Substitutions in a minibinder designed against an SseB family protein

The site on this SseB family protein from Micrococcales posed a problem of mixed chemistry. Nonpolar patches spread over helices, strands and loops lay among acidic side chains and exposed backbone, so a 73-residue minibinder had to cover hydrophobic surface while satisfying the polar groups beside it. All structures and outcomes described here were computed, and none was measured in an experiment.

Target sequence: MTEVNAGALEDAGDGAAARPGASASHEDAPAPSETDRLAAQVTGPEDQVGMTALWRLTMGLDHWWFVAVGEQGNESPAAAEIEGQLMLLTFTNSERARDFAVQQEMIAATDDLNAIALPPAEVVASSGSYLSASIAGLMFDPHISGFFIPSEQLPVVWDAVTSTRDTDEDDD

Starting binder sequence: PRLVFVAFEGEFPPFAVLSDAENKDPDEARRRKRRRSSRVSAAVLLRIDREDMSPEERARYEWFRQWARRFAQ

Each trial was made on the best design so far, called the reference, and compared with it. Substituted residues always belong to the binder, and the partners they touched belong to the target.

Trial 1 made L18Y in a binder loop, where the leucine lay against target W65 and shared a backbone hydrogen bond with A115. Predicted binding was reduced, and the starting design remained the reference. The variant could not be placed reliably on the target, leaving no new contacts to examine. The larger, more rigid ring may have been hard to accommodate beside the backbone pairing.

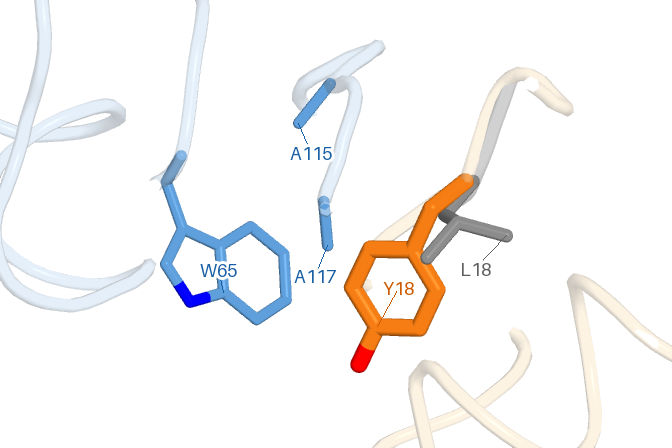
L18Y beside target W65, A115 and A117, with the old side chain in gray, the new one in orange and target residues in blue. Dashes in these pictures mark polar contacts in a single prediction; the discussion ignores those that don't recur across predictions.

Trial 2 combined D27T, R47Q and F71L. Binder D27, in helix 2, hydrogen-bonded to target H63; R47, in the strand, formed a salt bridge with E81; and F71, in helix 3, touched V157 and A160. Predicted binding was unchanged, and the set was not kept. T27 retained the bond to H63, Q47 hydrogen-bonded to E81, and L71 met V156 and V157. Each replacement preserved a similar interaction, which probably explains the tolerance, although opposing effects could have cancelled.

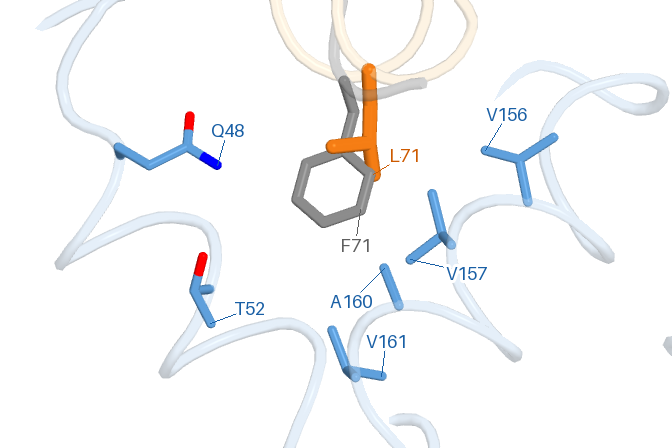
F71L with target V156, V157 and A160 among the surrounding residues.

Trial 3 introduced R65Y in helix 3, where the arginine rested on target F148. The modelled interaction was about as strong as before, so the reference stood. The tyrosine touched both F148 and P150, and contacts along the binder loop preceding the strand were rearranged. Either a ring or the aliphatic stem of arginine seemed able to cover this nonpolar patch.

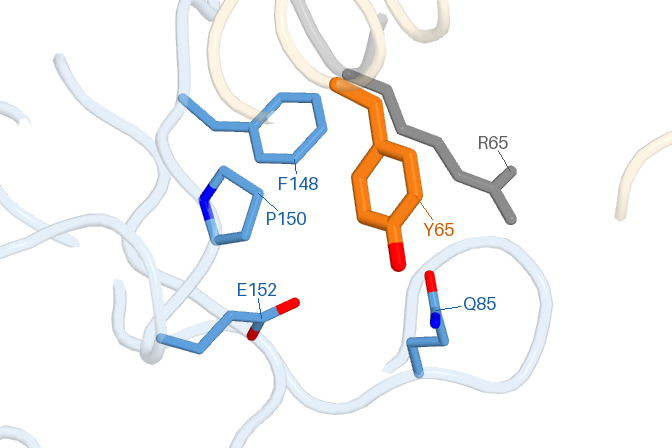
R65Y near target Q85, F148, P150 and E152.

Trial 4 tested R50Y at a loop position that only grazed target P142. The variant came out level in the prediction and was set aside. Y50 settled against target E83, while binder M53 lost its contact with that glutamate and R58 lost its salt bridge to it. The gain and the losses may have offset one another.

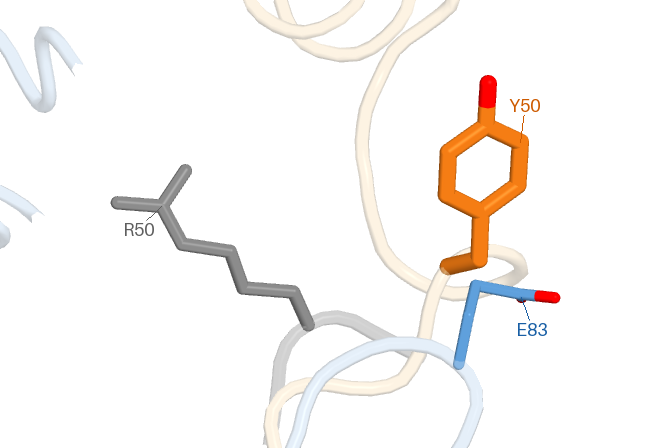
R50Y and target E83, with the old binder superimposed on the new pose.

Trial 5 shortened a strand residue with I48V. The isoleucine had touched target A80, I82 and F100. In silico, the variant performed about as well as the reference, which was retained. V48 kept the contact with I82 and formed backbone hydrogen bonds with E81 and E83, and the preceding loop shifted. Valine suits an extended strand, and backbone pairing may have compensated for the lost side-chain contacts.

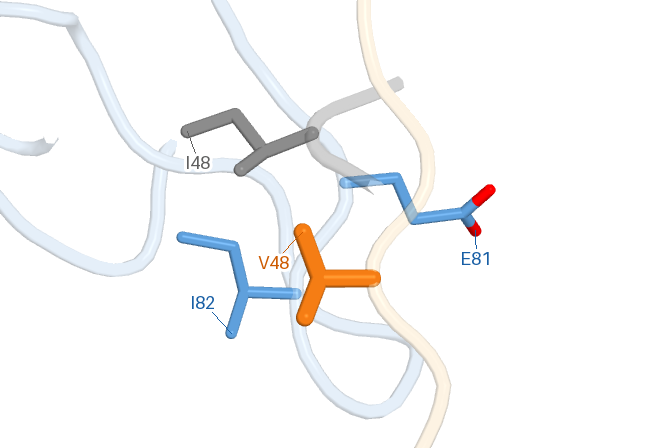
I48V beside target E81 and I82, with the old binder overlaid on the new pose.

Trial 6 placed F64H in helix 3, where the phenylalanine sat among target M51, L54, F147 and F148. There was no appreciable change in predicted binding, and the substitution was dropped. The histidine reached the same residues apart from L54, while the binder strand traded backbone bonding at A79 for bonding at E83. A smaller, more polar ring apparently still filled enough of this hydrophobic pocket.

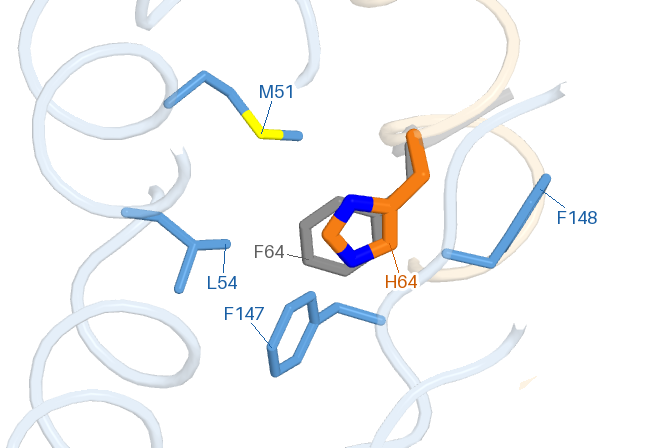
F64H among target M51, L54, F147 and F148.

Trial 7 made A16L in a loop, where the alanine had only marginal contact with target A115 and I116. The variant underperformed in silico and was discarded. It had no dependable bound arrangement, so contacts could not explain the result. One possibility is that leucine disturbed the shape of the binder loop itself.

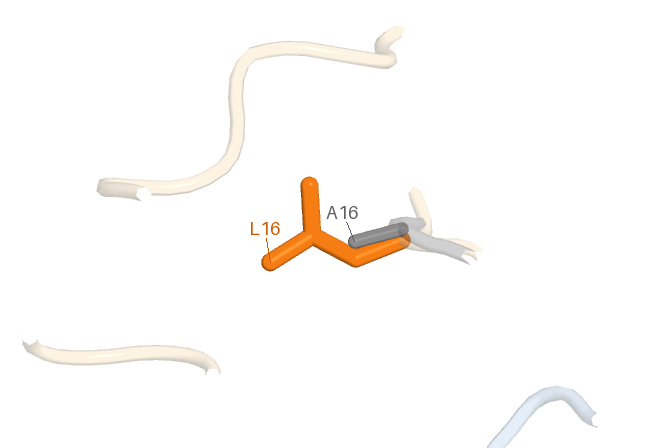
A16L, with no target residue near enough to be drawn.

Trial 8 changed the next loop residue with V17Y. The valine was nestled against target A68, E75 and N114. The modelled interaction became much weaker, and the reference was kept. The position of the binder on the target was now uncertain. A space that suited a compact, branched side chain probably had too little room for tyrosine.

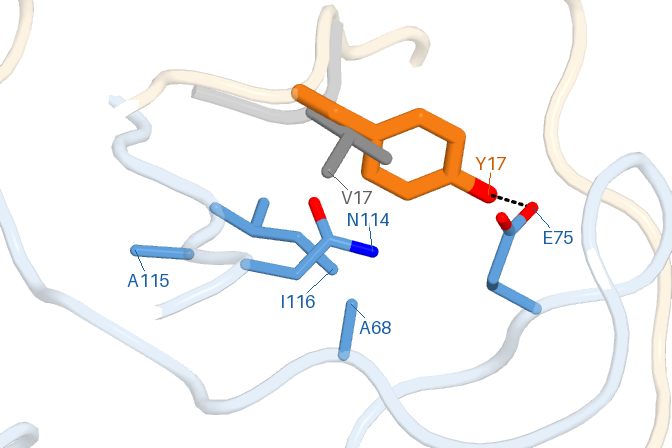
V17Y with target A68, E75, N114, A115 and I116.

Trial 9 introduced P13Y in the same loop, where the proline contacted target L118, E122 and S126. This design came out behind in the prediction and was not pursued. Again, no trustworthy complex emerged. Tyrosine both added bulk and removed the backbone restraint of proline, and either could have unsettled the loop.

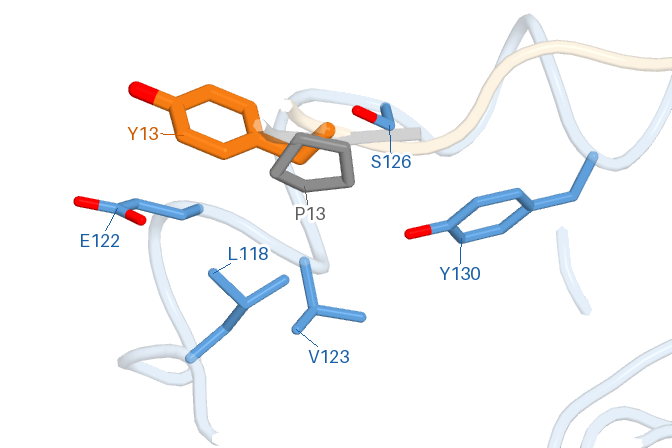
P13Y near target L118, E122, V123, S126 and Y130.

Trial 10 combined G10F, F15Y and E57Q. In the binder loop, G10 only brushed target S129 and F15 lay on I116, while E57 in helix 3 had no persistent target partner. Predicted binding was improved, and this design became the reference. F10 covered P77, Y130, A133 and I135, a largely nonpolar patch that glycine had no side chain to fill. Y15 kept I116, reached L118 and hydrogen-bonded to the backbone of E75, while Q57 still made no lasting contact. The added burial and hydrogen bond were both plausible contributors, but no substitution was tested alone.

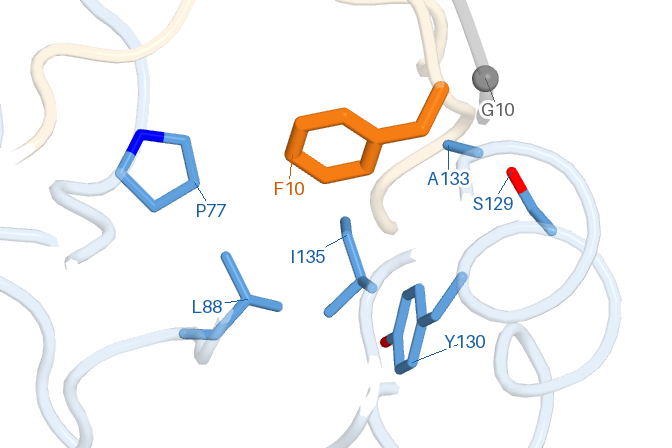
G10F with target P77, L88, S129, Y130, A133 and I135.

Trial 11 brought together A16V, A43L and I48V. Binder loop residue A16 lightly touched target A115 and I116, and A43, also in a loop, skimmed S76, P77 and A79. In this reference, I48 already contacted I82 and paired with the backbone of E81 and E83. The prediction placed the variant about even with the reference, and none of the three was carried forward. V16 remained peripheral, V48 reproduced the isoleucine's contacts, and L43 gained V69 and a backbone bond with A79. Valine at position 16 thus appeared tolerable in this combination, although leucine alone had been unfavorable in the starting design.

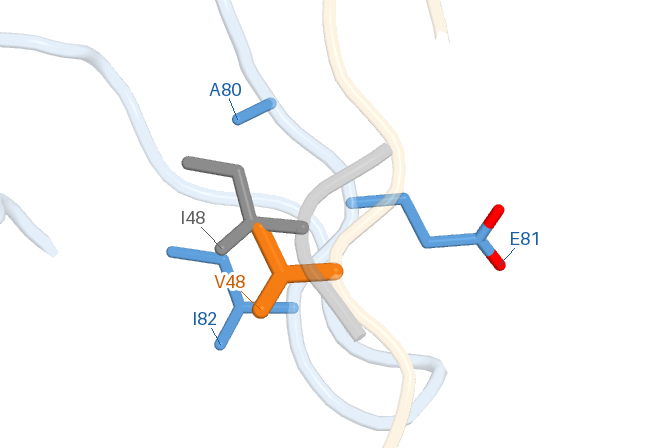
I48V alongside target A80, E81 and I82.

Trial 12 made L45V just before the binder strand, where the leucine touched target A79, A80 and L86. The modelled interaction became much stronger, and the variant took over as the reference. V45 faced a different set of residues, V69, A78 and M106, and formed a backbone hydrogen bond with A79. Farther away, binder F8 moved from target L86 to A133, F10 gained S129 and P13 gained V123, while F12 lost Y130. Valine branches close to the backbone and favors extended conformations, so it may have set this segment in a better alignment with the target strand.

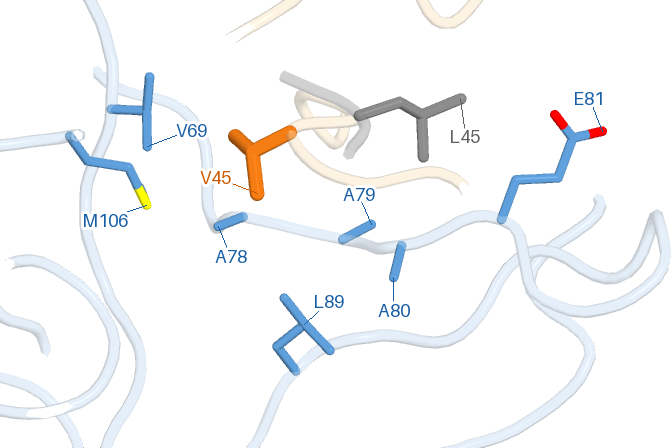
L45V with target V69, A78, A79, A80 and M106 among its neighbors.

Trial 13 tested V44A at the adjacent loop position, where the valine made only glancing contact with target A79, A80, E81 and L86. Predicted binding was greatly reduced, and the reference was unchanged. A44 took up the contact with V69 and the backbone bond with A79 seen for V45, while the recent gains at binder F8, F10 and P13 disappeared. This suggested that the segment had slipped along the target strand. V44 may therefore have mattered more for holding the alignment than for its own contacts.

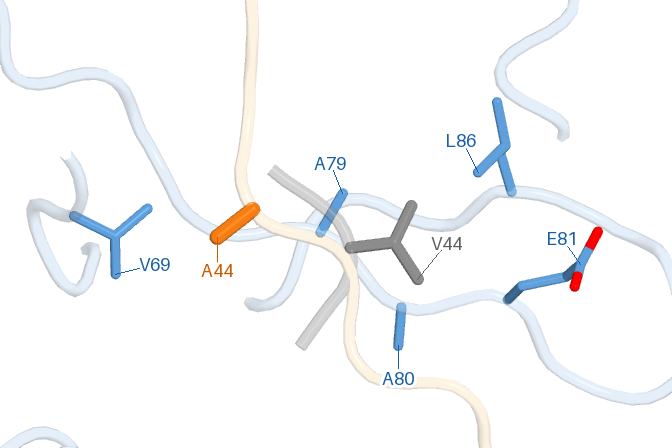
V44A near target V69, A79, A80, E81 and L86.

Trial 14 lengthened an amide side chain in helix 1 with N23Q. The asparagine touched target W65 and S94. The variant neither outperformed nor underperformed the reference in silico and was not adopted. Q23 stayed on W65, exchanged S94 for A115 and hydrogen-bonded to the backbone of L113. The site seemed to accept either amide, with no net benefit from the extra bond.

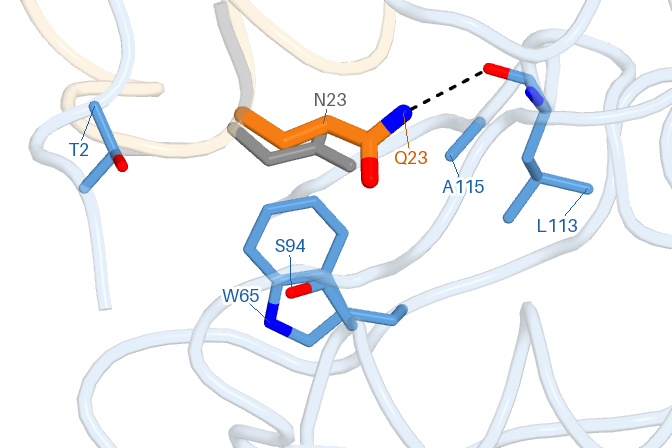
N23Q with target W65, S94, L113 and A115.

Trial 15 made Y61L in helix 3, where the tyrosine lay against target M87, M139 and F148. The variant came out ahead in the prediction and became the reference. L61 kept M87 and F148 but no longer reached M139. Nearby, binder M53 gained target I82 and R60 hydrogen-bonded to the backbone of S145, while R50 left E83 and R58 touched E83 without its former salt bridge. The smaller, wholly nonpolar leucine may have let the helix seat more comfortably on this hydrophobic surface.

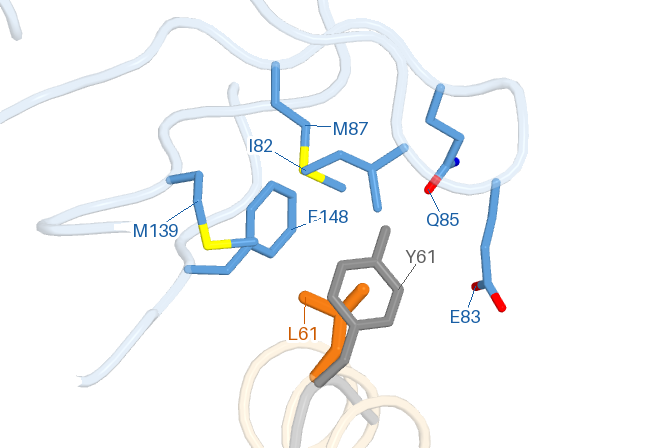
Y61L with target M87, M139 and F148 and nearby I82, E83 and Q85.

That design was the best overall. It carried G10F, F15Y, L45V, E57Q and Y61L, came out far ahead of the starting design in the prediction, and had a confidently modelled interface.

Final binder sequence: PRLVFVAFEFEFPPYAVLSDAENKDPDEARRRKRRRSSRVSAAVVLRIDREDMSPEQRARLEWFRQWARRFAQ

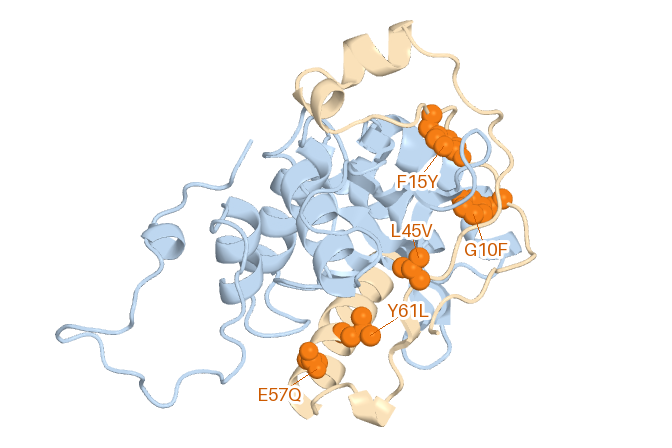
The whole final complex, with the target in pale blue, the binder in pale orange and side chains that differ from the start as orange spheres.

Taken together, the predictions favored a binder that gripped this target in three main regions. In the early loop, aromatic F10, F12 and Y15 covered the surface around target P77, I116, L118 and Y130, with compact P13 and V17 and aliphatic L18 alongside. In the middle of the chain, valines at 44 and 45 led into a strand that paired with the target backbone from A79 to E83, with isoleucine or valine acceptable at 48. In helix 3, leucine was preferred to tyrosine at 61, against target M87 and F148, while W63, F64, W67 and F71 covered the surface running from P45 and M51 to V157.

Salt bridges from binder D20, R30, R36 and R47 to target R98, E122, E75 and E81, respectively, complemented these regions, although only position 47 was varied, and it tolerated glutamine in combination. The predictions argued against tyrosine at 13, 17 or 18, leucine at 16 and alanine at 44. They favored side chains sized to the available space and suited to the local backbone shape, since extra contacts alone often brought no computed gain.